The target is the mobilization protein MobA from Pasteurellaceae, possibly a single domain of it.

Target sequence: MIVKFFKKHGKGKASSCKACVDYLLNKPDDTAQILQGDPRLSQSIADSLDFNNTYTAGCLSFEESDLPEIQKREIMARFEKAMFAGLEPEQYNIAWVQHTDKGRLELNFVIPNVEMTSGKTPTTLLRQGRPPTC

Starting nanobody, numbered sequentially rather than by an antibody scheme: QVQLVESGGGLVQAGGSLRLSCAASGLTISDYNLGWFRQAPGKEREFVAAILRSGRAVYADSVKGRFTISRDNSKNTQYLQMNSLKPEDTAVYYCAAIRTLRGLGPGDFDYWGQGTQVTVSS

Co-folded model of the target and the binder:
């Protein structure tokens, strides 16, 4: 398993969460599957923010073509626990999109960089983009 | 028990306006994130608008500038004002209320209304 964080290019609309979510969902023949959350809702939250770094996105990439659903859920839960350490569930938002179009399993995530109850950027979310400890 | 009751749907000409209401009972809407989703025949349900507990309103790109979500905590009711309606806005509209958005899918809102039909004719 390799953890990758997507780099953002350009400024303004070119760096918007919309382009990221469009990429995640626009795959042929049902090779993109929403596993958890709502990517369009996450996009709308991120794109409503008026500061520079509005979202974090990346993937967990595997050598395997697939994994059991229970194992995927455990992996995503461990990643969220590491990424959102010190936050309650109502304080963050994340969506997960599975890709299988390259013959390998990829678990892609998108996270608005906002603390959901206050609408502000908390210190814990500022640490997003660091690989979780395995 | 918790109920969300939608009203205000109907038939309208393109360019027209409708105001959807979603009256809640059995919960206090200020404790929830509130949203509207829609589903056209043969399509998956899609996000339309949400008003978060923080008071922030967010919109799908297809409705930005045309739709406005709001809430009235004293009436325990949320609203979706829909202006400049297009035939593409034709769908069943569902209101929803959910306490946490972490990791939840489109169908994972805590409470849903029964839906109200909006039909936009040319």
């Amino acid at each position: 398993m390799i953890v990758k964080f997507f780099k953002k290019h350009g400024k303004g609309k070119a760096s918007s969460c919309k382009a990221c979510v469009d990429y995640l969902l626009n795959k042929p023949d049902d090779t993109a599957q929403i596993l958890q959350g709502d990517p369009r809702l996450s996009q709308s939250i991120a794109d409503s923010l008026d500061f520079n770094n509005t979202y974090t996105a990346g993937c967990l990439s595997f050598e395997e073509s697939d994994l059991p659903e229970i194992q995927k859920r455990e992996i995503m839960a461990r990643f969220e626990k590491a990424m959102f350490a010190g936050l309650e569930p109502e304080q963050y938002n994340i969506a997960w999109v599975q890709h299988t179009d390259k013959g390998r399993l990829e678990l892609n995530f998108v996270i608005p960089n906002v603390e959901m109850t206050s609408g502000k950027t908390p210190t814990t979310l500022l640490r997003q983009g660091r690989p979780p400890t395995c | 028990q918790v109920q969300l009751v939608e009203s205000g749907g109907g038939l309208v000409q393109a360019g027209g306006s409708l105001r959807l209401s979603c009256a809640a009972s059995g919960l206090t809407i200020s404790d929830y994130n509130l949203g509207w989703f829609r589903q056209a025949p043969g399509k998956e349900r899609e996000f339309v608008a949400a008003i978060l507990r923080s008071g922030r309103a967010v919109y799908a790109d297809s409705v930005k500038g045309r739709f406005t979500i709001s809430r009235d905590n004293s009436k325990n009711t949320q609203y979706l004002q829909m202006n400049s309606l297009k035939p593409e806005d034709t769908a069943v509209y569902y209101c929803a209320a959910i306490r946490t958005l972490r990791g939840l899918g489109p169908g994972d809102f805590d409470y849903w209304g029964q839906g109200t039909q909006v039909t936009v004719s040319s």

All structures and binding outcomes here are computed predictions, not experimental measurements.

## Variant 1: Arg102Tyr

Arg102, in the binder's CDR3, rests against MobA's Pro89 and Tyr92. With tyrosine in its place, the variant scores far below the starting design, which remains the running best. Tyr102 leaves both partners and forms a backbone hydrogen bond with MobA's Asp38. The binder shifts, loosening its hold on the target helix carrying Leu41, Ser44 and Ile45. A rigid ring probably fits this site less well than a long, flexible chain.

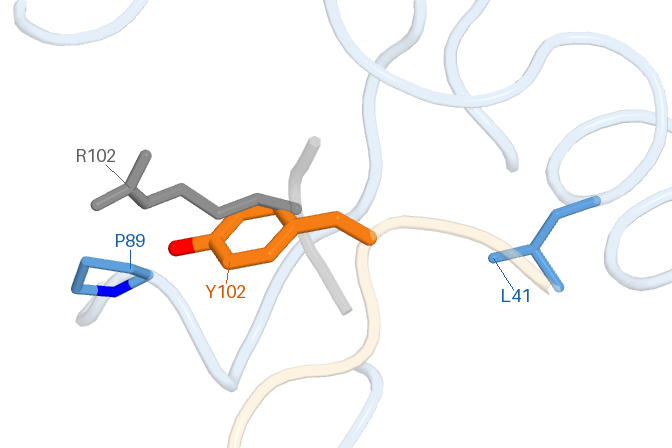
Arg102Tyr near MobA's Leu41 and Pro89, with the old binder laid onto the new pose; the old side chain is gray, the new one orange and target residues blue. Here and below, any dashes link polar atoms that lie close in one sampled model; a bond that most other predictions lack is treated as absent in the text.

## Variant 2: Arg99Gly

Arg99 of CDR3 only grazes MobA's Glu90. Replacing it with glycine drops the score far below the running best. Gly99 still grazes Glu90, while the binder's Arg102 moves from the target's Pro89 to Glu80. These contacts hardly explain the loss; glycine may leave the loop too flexible.

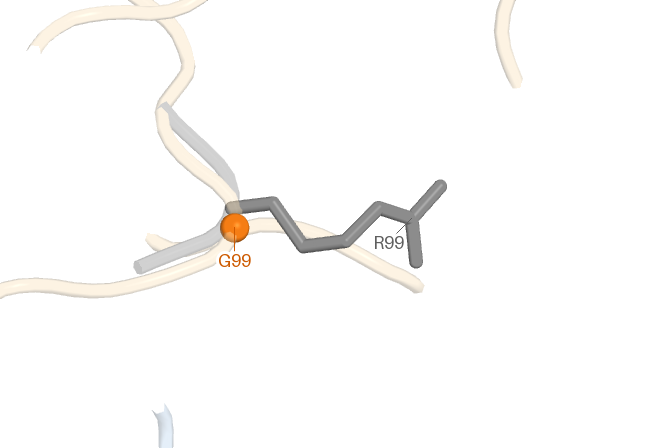
Arg99Gly, with no target residue close enough to draw.

## Variant 3: Leu52Ile and Val58Ile

In CDR2, Leu52 touches MobA's Met116, and Val58 lies against its Ser44 and Ile45. The double substitution scores below the running best. Ile52 keeps Met116, but Ile58 only brushes the helix, and the shifted pose takes framework Phe47 off the target's Leu41 and Ser44. Shape seems to matter even among similar hydrophobic residues, though neither substitution can be blamed alone.

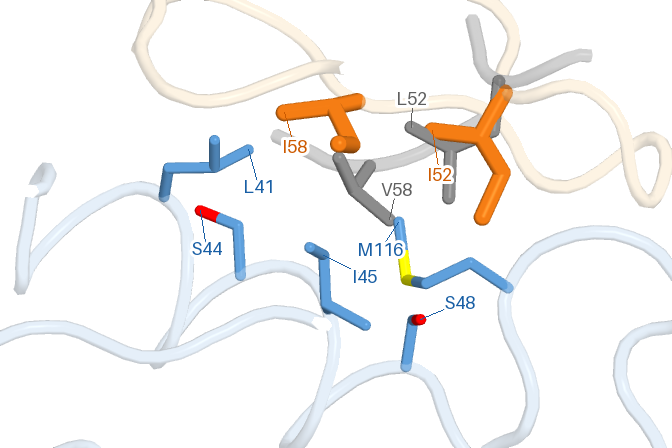
Leu52Ile and Val58Ile beside MobA's Leu41, Ser44, Ile45, Ser48 and Met116.

## Variant 4: Leu52Gly and Pro106Lys

Leu52 again starts against MobA's Met116, while Pro106 in CDR3 has no stable target contact. This pair scores far below the running best, and no reliable binding pose emerges. Losing leucine's hydrophobic surface, proline's backbone restraint, or both could be responsible.

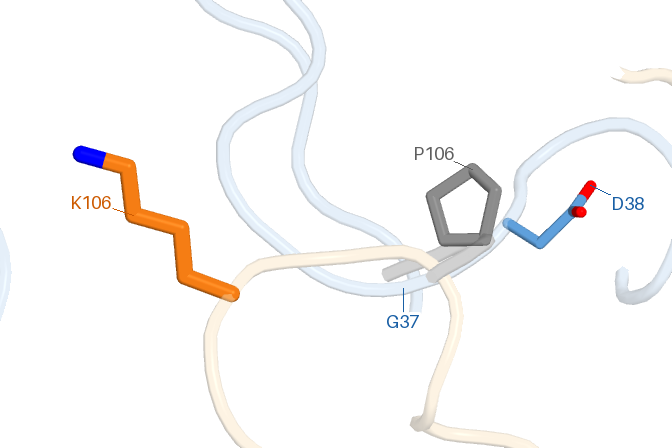
Pro106Lys near MobA's Gly37 and Asp38, with the variant laid onto the earlier design's pose.

## Variant 5: Arg102Gln

Glutamine replaces the CDR3 arginine that lies against MobA's Pro89 and Tyr92. The score falls below the running best. Gln102 retains both contacts and even adds a hydrogen bond to Tyr92, so occupying the site is apparently not enough. With the target's Glu80 nearby, arginine's charge and reach may be what is missing.

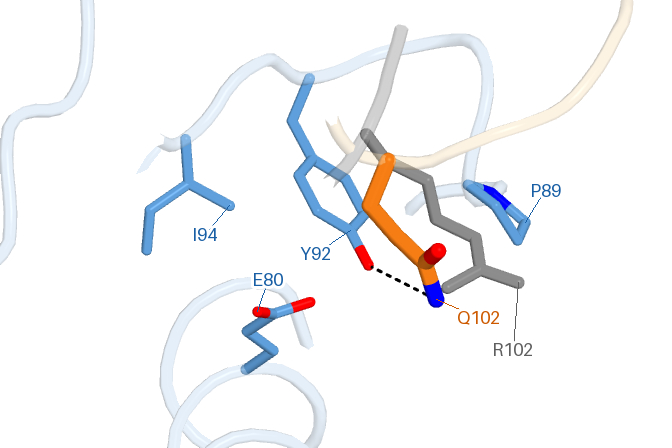
Arg102Gln with MobA's Glu80, Pro89, Tyr92 and Ile94.

## Variant 6: Ser54Trp

Ser54 in CDR2 skims the MobA loop from Met116 to Gly119. The tryptophan variant scores above the starting design and becomes the running best. Trp54 lies against the target's Val114, Met116, Ser118 and Gly119. Nearby, the binder's Arg53 reaches MobA's Thr117, and its Arg56 gains a salt bridge with Asp50. The broad ring probably covers loop surface that serine leaves exposed, helping to seat CDR2.

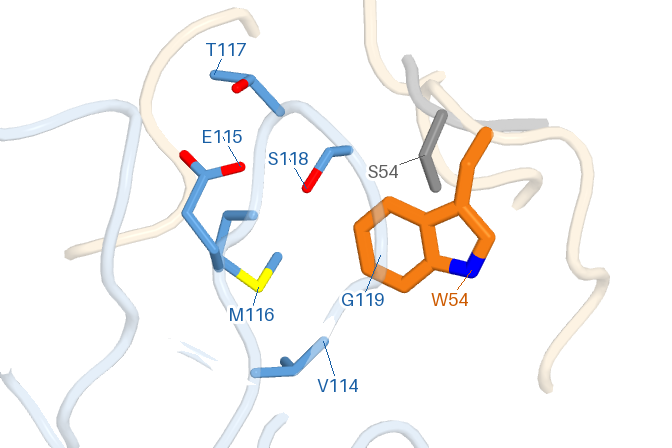
Ser54Trp against the MobA loop from Val114 to Gly119.

## Variant 7: Leu52Tyr and Arg102Trp

In the running best, CDR2's Leu52 touches MobA's Ile45, while CDR3's Arg102 forms a salt bridge with Glu80 and packs and hydrogen-bonds with Tyr92. Making both aromatic puts the score far below the running best. Tyr52 keeps Ile45 and bonds to its backbone, but Trp102 trades arginine's partners for a backbone bond with the target's Asp38. Binder Phe47 and Tyr59 also lose helix contacts. The resemblance to Arg102Tyr points toward position 102, without clearing Tyr52.

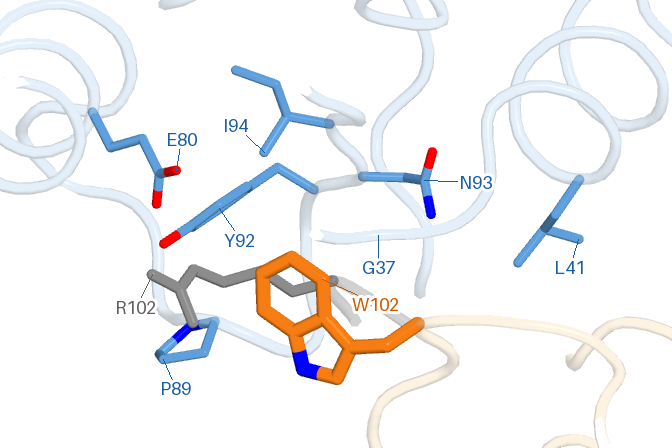
Arg102Trp among MobA's Gly37, Leu41, Glu80, Pro89 and Tyr92 to Ile94.

## Variant 8: Gly103Ala and Leu104Ala

In CDR3, Gly103 lightly touches MobA's Gly37, and Leu104 rests on its Asp38. With two alanines, the variant scores above the running best and replaces it. Ala103 makes a backbone hydrogen bond with Gly37, while Ala104 makes little contact. The binder's Arg102 gains bonds from its backbone to the target's Asn93 and Ile94, although some hydrogen bonds elsewhere disappear. Less flexibility at 103, less bulk at 104, or both may let the loop settle closer.

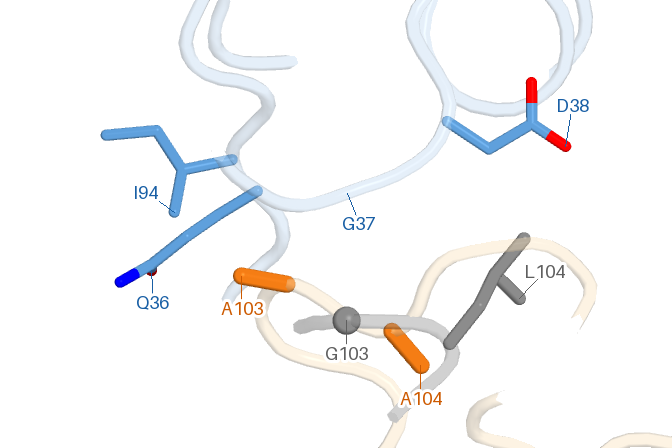
Gly103Ala and Leu104Ala beside MobA's Gln36, Gly37, Asp38 and Ile94.

## Variant 9: Arg99Tyr

CDR3's Arg99 now forms a salt bridge with MobA's Glu90. Tyrosine here scores level with the running best, which is kept. Tyr99 scarcely reaches Glu90, and the binder's Arg53 loses its own bridge to that residue, so these charge pairs appear dispensable. Given the earlier glycine result, position 99 may need a substantial side chain to support the loop more than it needs a charge.

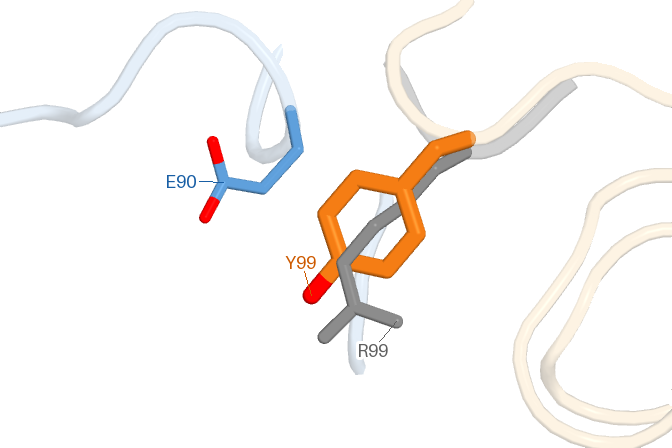
Arg99Tyr near MobA's Glu90.

## Variant 10: Arg102Tyr

In the reshaped CDR3, Arg102 pairs with MobA's Glu80, touches Pro89 and Tyr92, and bonds through its backbone to Asn93 and Ile94. Tyrosine in this setting scores far below the running best. Yet Tyr102 keeps all these partners, with a neutral hydrogen bond to Glu80 replacing the salt bridge. The binder's Leu101 also leaves the target's Leu41. Plentiful contacts apparently cannot make up for the lost charge or the altered fit.

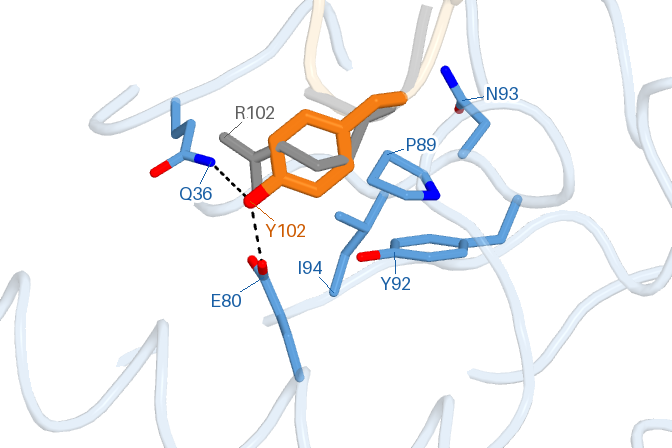
Arg102Tyr with MobA's Gln36, Glu80, Pro89 and Tyr92 to Ile94.

## Variant 11: Trp54Ser and Ala103Gly

CDR2's Trp54 covers the MobA loop around Met116, and CDR3's Ala103 bonds to the backbone of the target's Gly37. Restoring both original residues sends the score far below the running best. Gly103 keeps the backbone bond, but Ser54 only skims the loop. Binder Leu52 loses MobA's Ile45, and binder Arg56 loses its bridge to Asp50. Weaker CDR2 packing is the likelier cause, though glycine's flexibility may contribute.

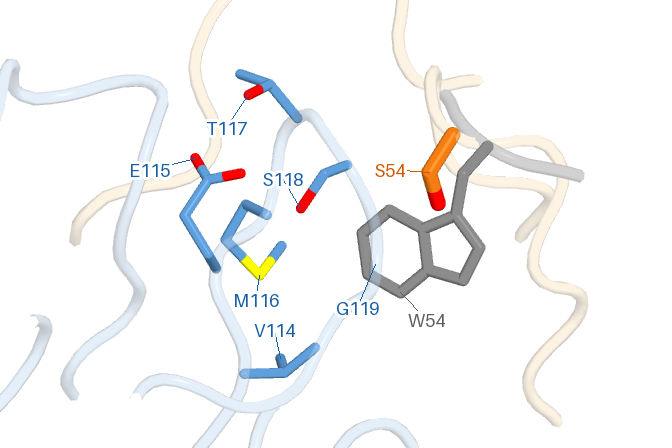
Trp54Ser beside MobA's Val114 to Gly119.

## Variant 12: Ala103Arg

Ala103 in CDR3 holds MobA's Gly37 through its backbone. The arginine variant scores about even with the running best and is not carried forward. Arg103 preserves that bond and adds a hydrogen bond to the target's Gln36 and a salt bridge to Glu80. Because the binder's Arg102 already pairs with Glu80, a second charge may gain too little to repay the cost of ordering a long side chain.

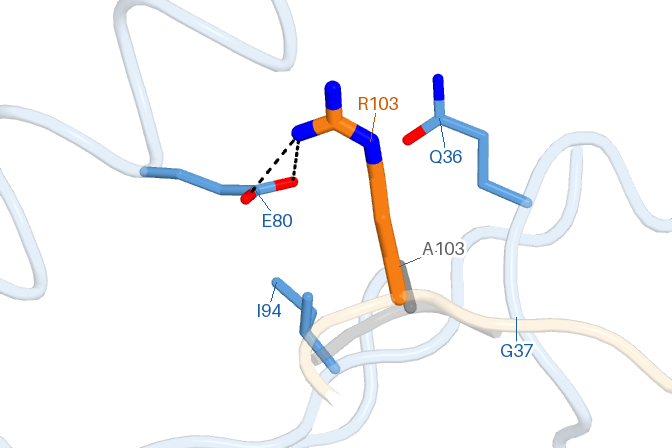
Ala103Arg with MobA's Gln36, Gly37, Glu80 and Ile94.

## Variant 13: Trp54Thr and Ala103Thr

Threonine replaces both CDR2's Trp54, which lies on the MobA loop around Met116, and CDR3's Ala103, which bonds to the target's Gly37. The result scores below the running best. Thr54 touches only MobA's Thr117, while Thr103 gives up the backbone bond and leans on Gln36 and Ile94. As with serine at 54, binder Leu52 and Arg56 lose contacts. That suggests a ring helps organize CDR2, although the two substitutions cannot be separated.

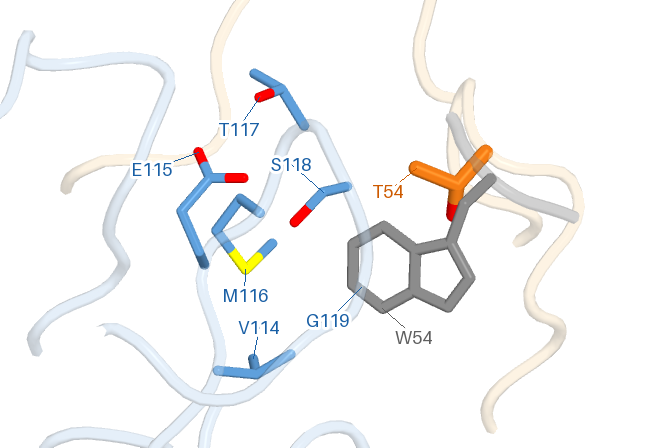
Trp54Thr beside MobA's Val114 to Gly119.

## Variant 14: Gly107Tyr

Gly107 in CDR3 makes no lasting contact with MobA. Tyrosine lifts the score above the running best, and this variant takes over. Tyr107 has no lasting target contact either; the one gain is framework Phe47 touching MobA's Arg40. The contacts do not really explain the improvement, which may come from a steadier CDR3.

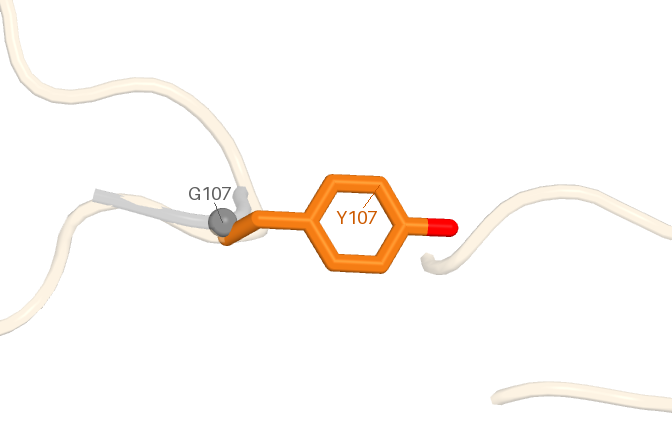
Gly107Tyr, with no target residue near enough to show.

## Variant 15: Arg102Tyr and Ala104Tyr

CDR3's Arg102 engages MobA's Gln36, Glu80, Pro89 and Tyr92 to Ile94, while Ala104 brushes Gly37 and Asp38. The two tyrosines together score below the running best. Tyr104 packs and hydrogen-bonds with Asp38, but Tyr102 loses the salt bridge, the backbone bonds and the contacts with Pro89 and Tyr92. The binder's Ala103 also releases the target's Gly37. Losing arginine could explain the decline, so the effect of Tyr104 remains uncertain.

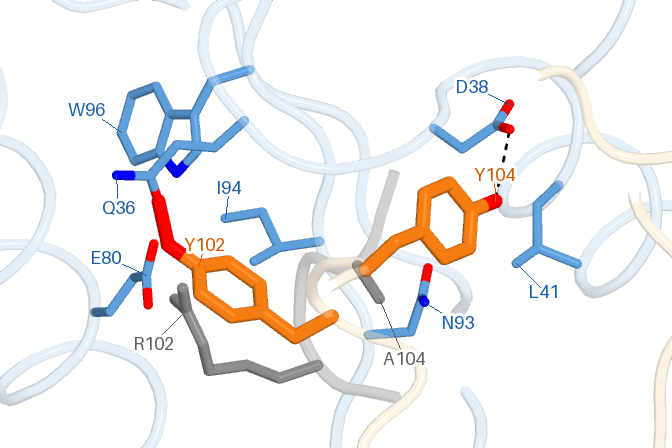
Arg102Tyr and Ala104Tyr among MobA's Gln36, Asp38, Leu41, Glu80, Asn93, Ile94 and Trp96.

## Variant 16: Trp54Tyr

Trp54 of CDR2 spans MobA's Val114, Met116, Ser118 and Gly119. Tyrosine scores on a par with the running best, so tryptophan stays. Tyr54 covers Met116 to Gly119 without reaching Val114, and the binder's Leu52 gains contact with Met116. A single ring seems to provide enough surface.

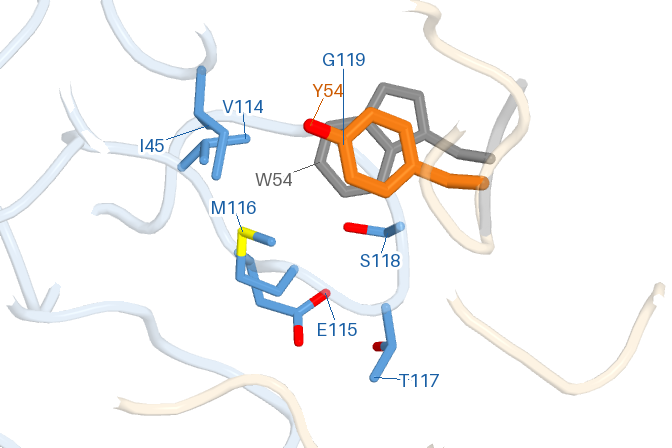
Trp54Tyr with MobA's Ile45 and Val114 to Gly119.

## Variant 17: Arg56Lys

Arg56 in CDR2 rests on MobA's Ser48, bonds to its backbone and forms a salt bridge with Asp50. Lysine leaves the score essentially unchanged, and the running best stands. Lys56 keeps both Ser48 interactions but loses the bridge, which therefore seems to contribute little to predicted binding.

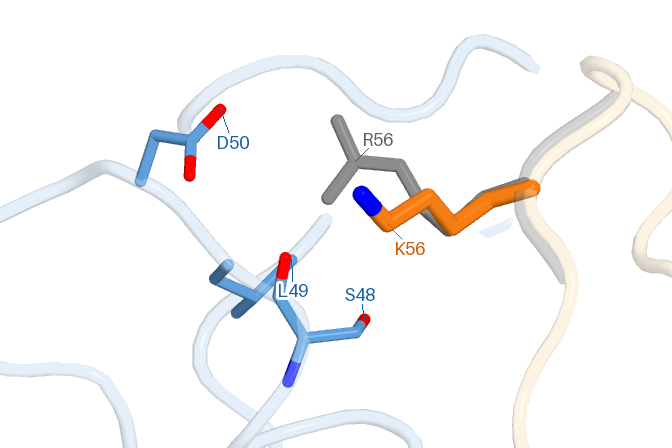
Arg56Lys beside MobA's Ser48, Leu49 and Asp50.

## Variant 18: Trp54Phe

Phenylalanine replaces the CDR2 tryptophan that covers MobA's Val114, Met116, Ser118 and Gly119. This variant scores about the same as the running best and is not adopted. Phe54 keeps all but Val114, and binder Leu52 and Val58 gain contacts with the target's Met116 and Ile45, respectively. Since phenylalanine's side chain has no polar group, aromatic packing is probably what this position supplies.

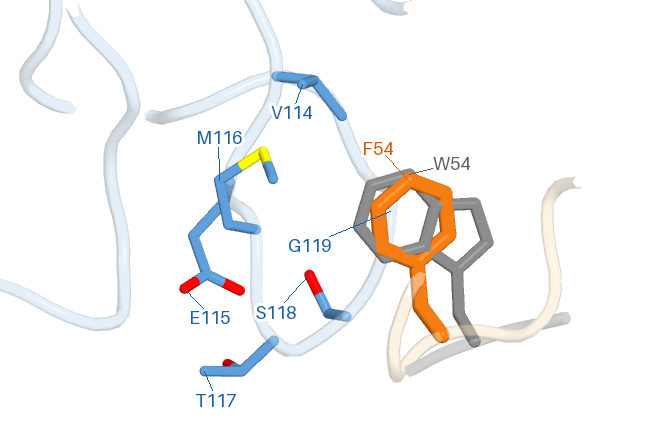
Trp54Phe against MobA's Val114 to Gly119.

## What MobA wants from a binder

The best design overall is variant 14, carrying Ser54Trp, Gly103Ala, Leu104Ala and Gly107Tyr. It scores far above the starting design, and its interface is predicted with confidence.

Final sequence: QVQLVESGGGLVQAGGSLRLSCAASGLTISDYNLGWFRQAPGKEREFVAAILRWGRAVYADSVKGRFTISRDNSKNTQYLQMNSLKPEDTAVYYCAAIRTLRAAGPYDFDYWGQGTQVTVSS

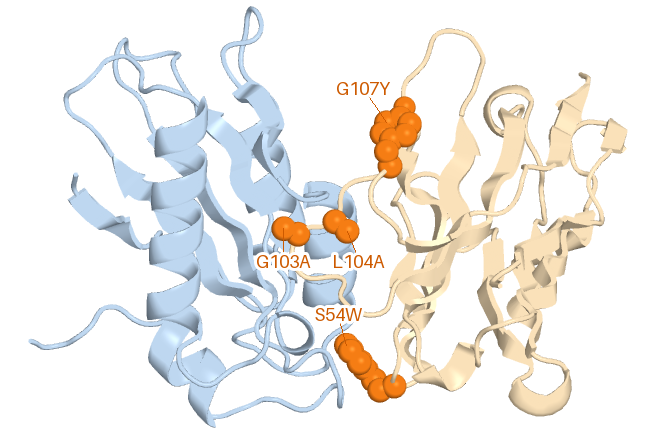
The final complex, with MobA pale blue, the binder pale orange and the side chains that differ from the start as orange spheres.

The predictions favor two anchors. One is an aromatic ring at binder position 54, laid on the target loop around Met116; tryptophan, tyrosine and phenylalanine serve about equally. The other is arginine at 102, pairing with MobA's Glu80, resting on Pro89 and Tyr92, and bonding through its backbone to Asn93 and Ile94. Every variant that replaces it scores lower.

Between them, binder Phe47, Leu52, Val58 and Leu101 cover the target helix from Arg40 to Ile45, and the predictions favor preserving that hydrophobic fit. In CDR3 they also favor the alanine pair at 103 and 104, tyrosine at 107, and a substantial side chain at 99. Salt bridges to MobA's Asp50 and Glu90 appear optional, and a second one to Glu80 brings no predicted gain. The choices to avoid are a neutral residue at 102, glycine at 99 and, judging from paired substitutions, a small polar residue at 54 or changes that pull Phe47 off the helix.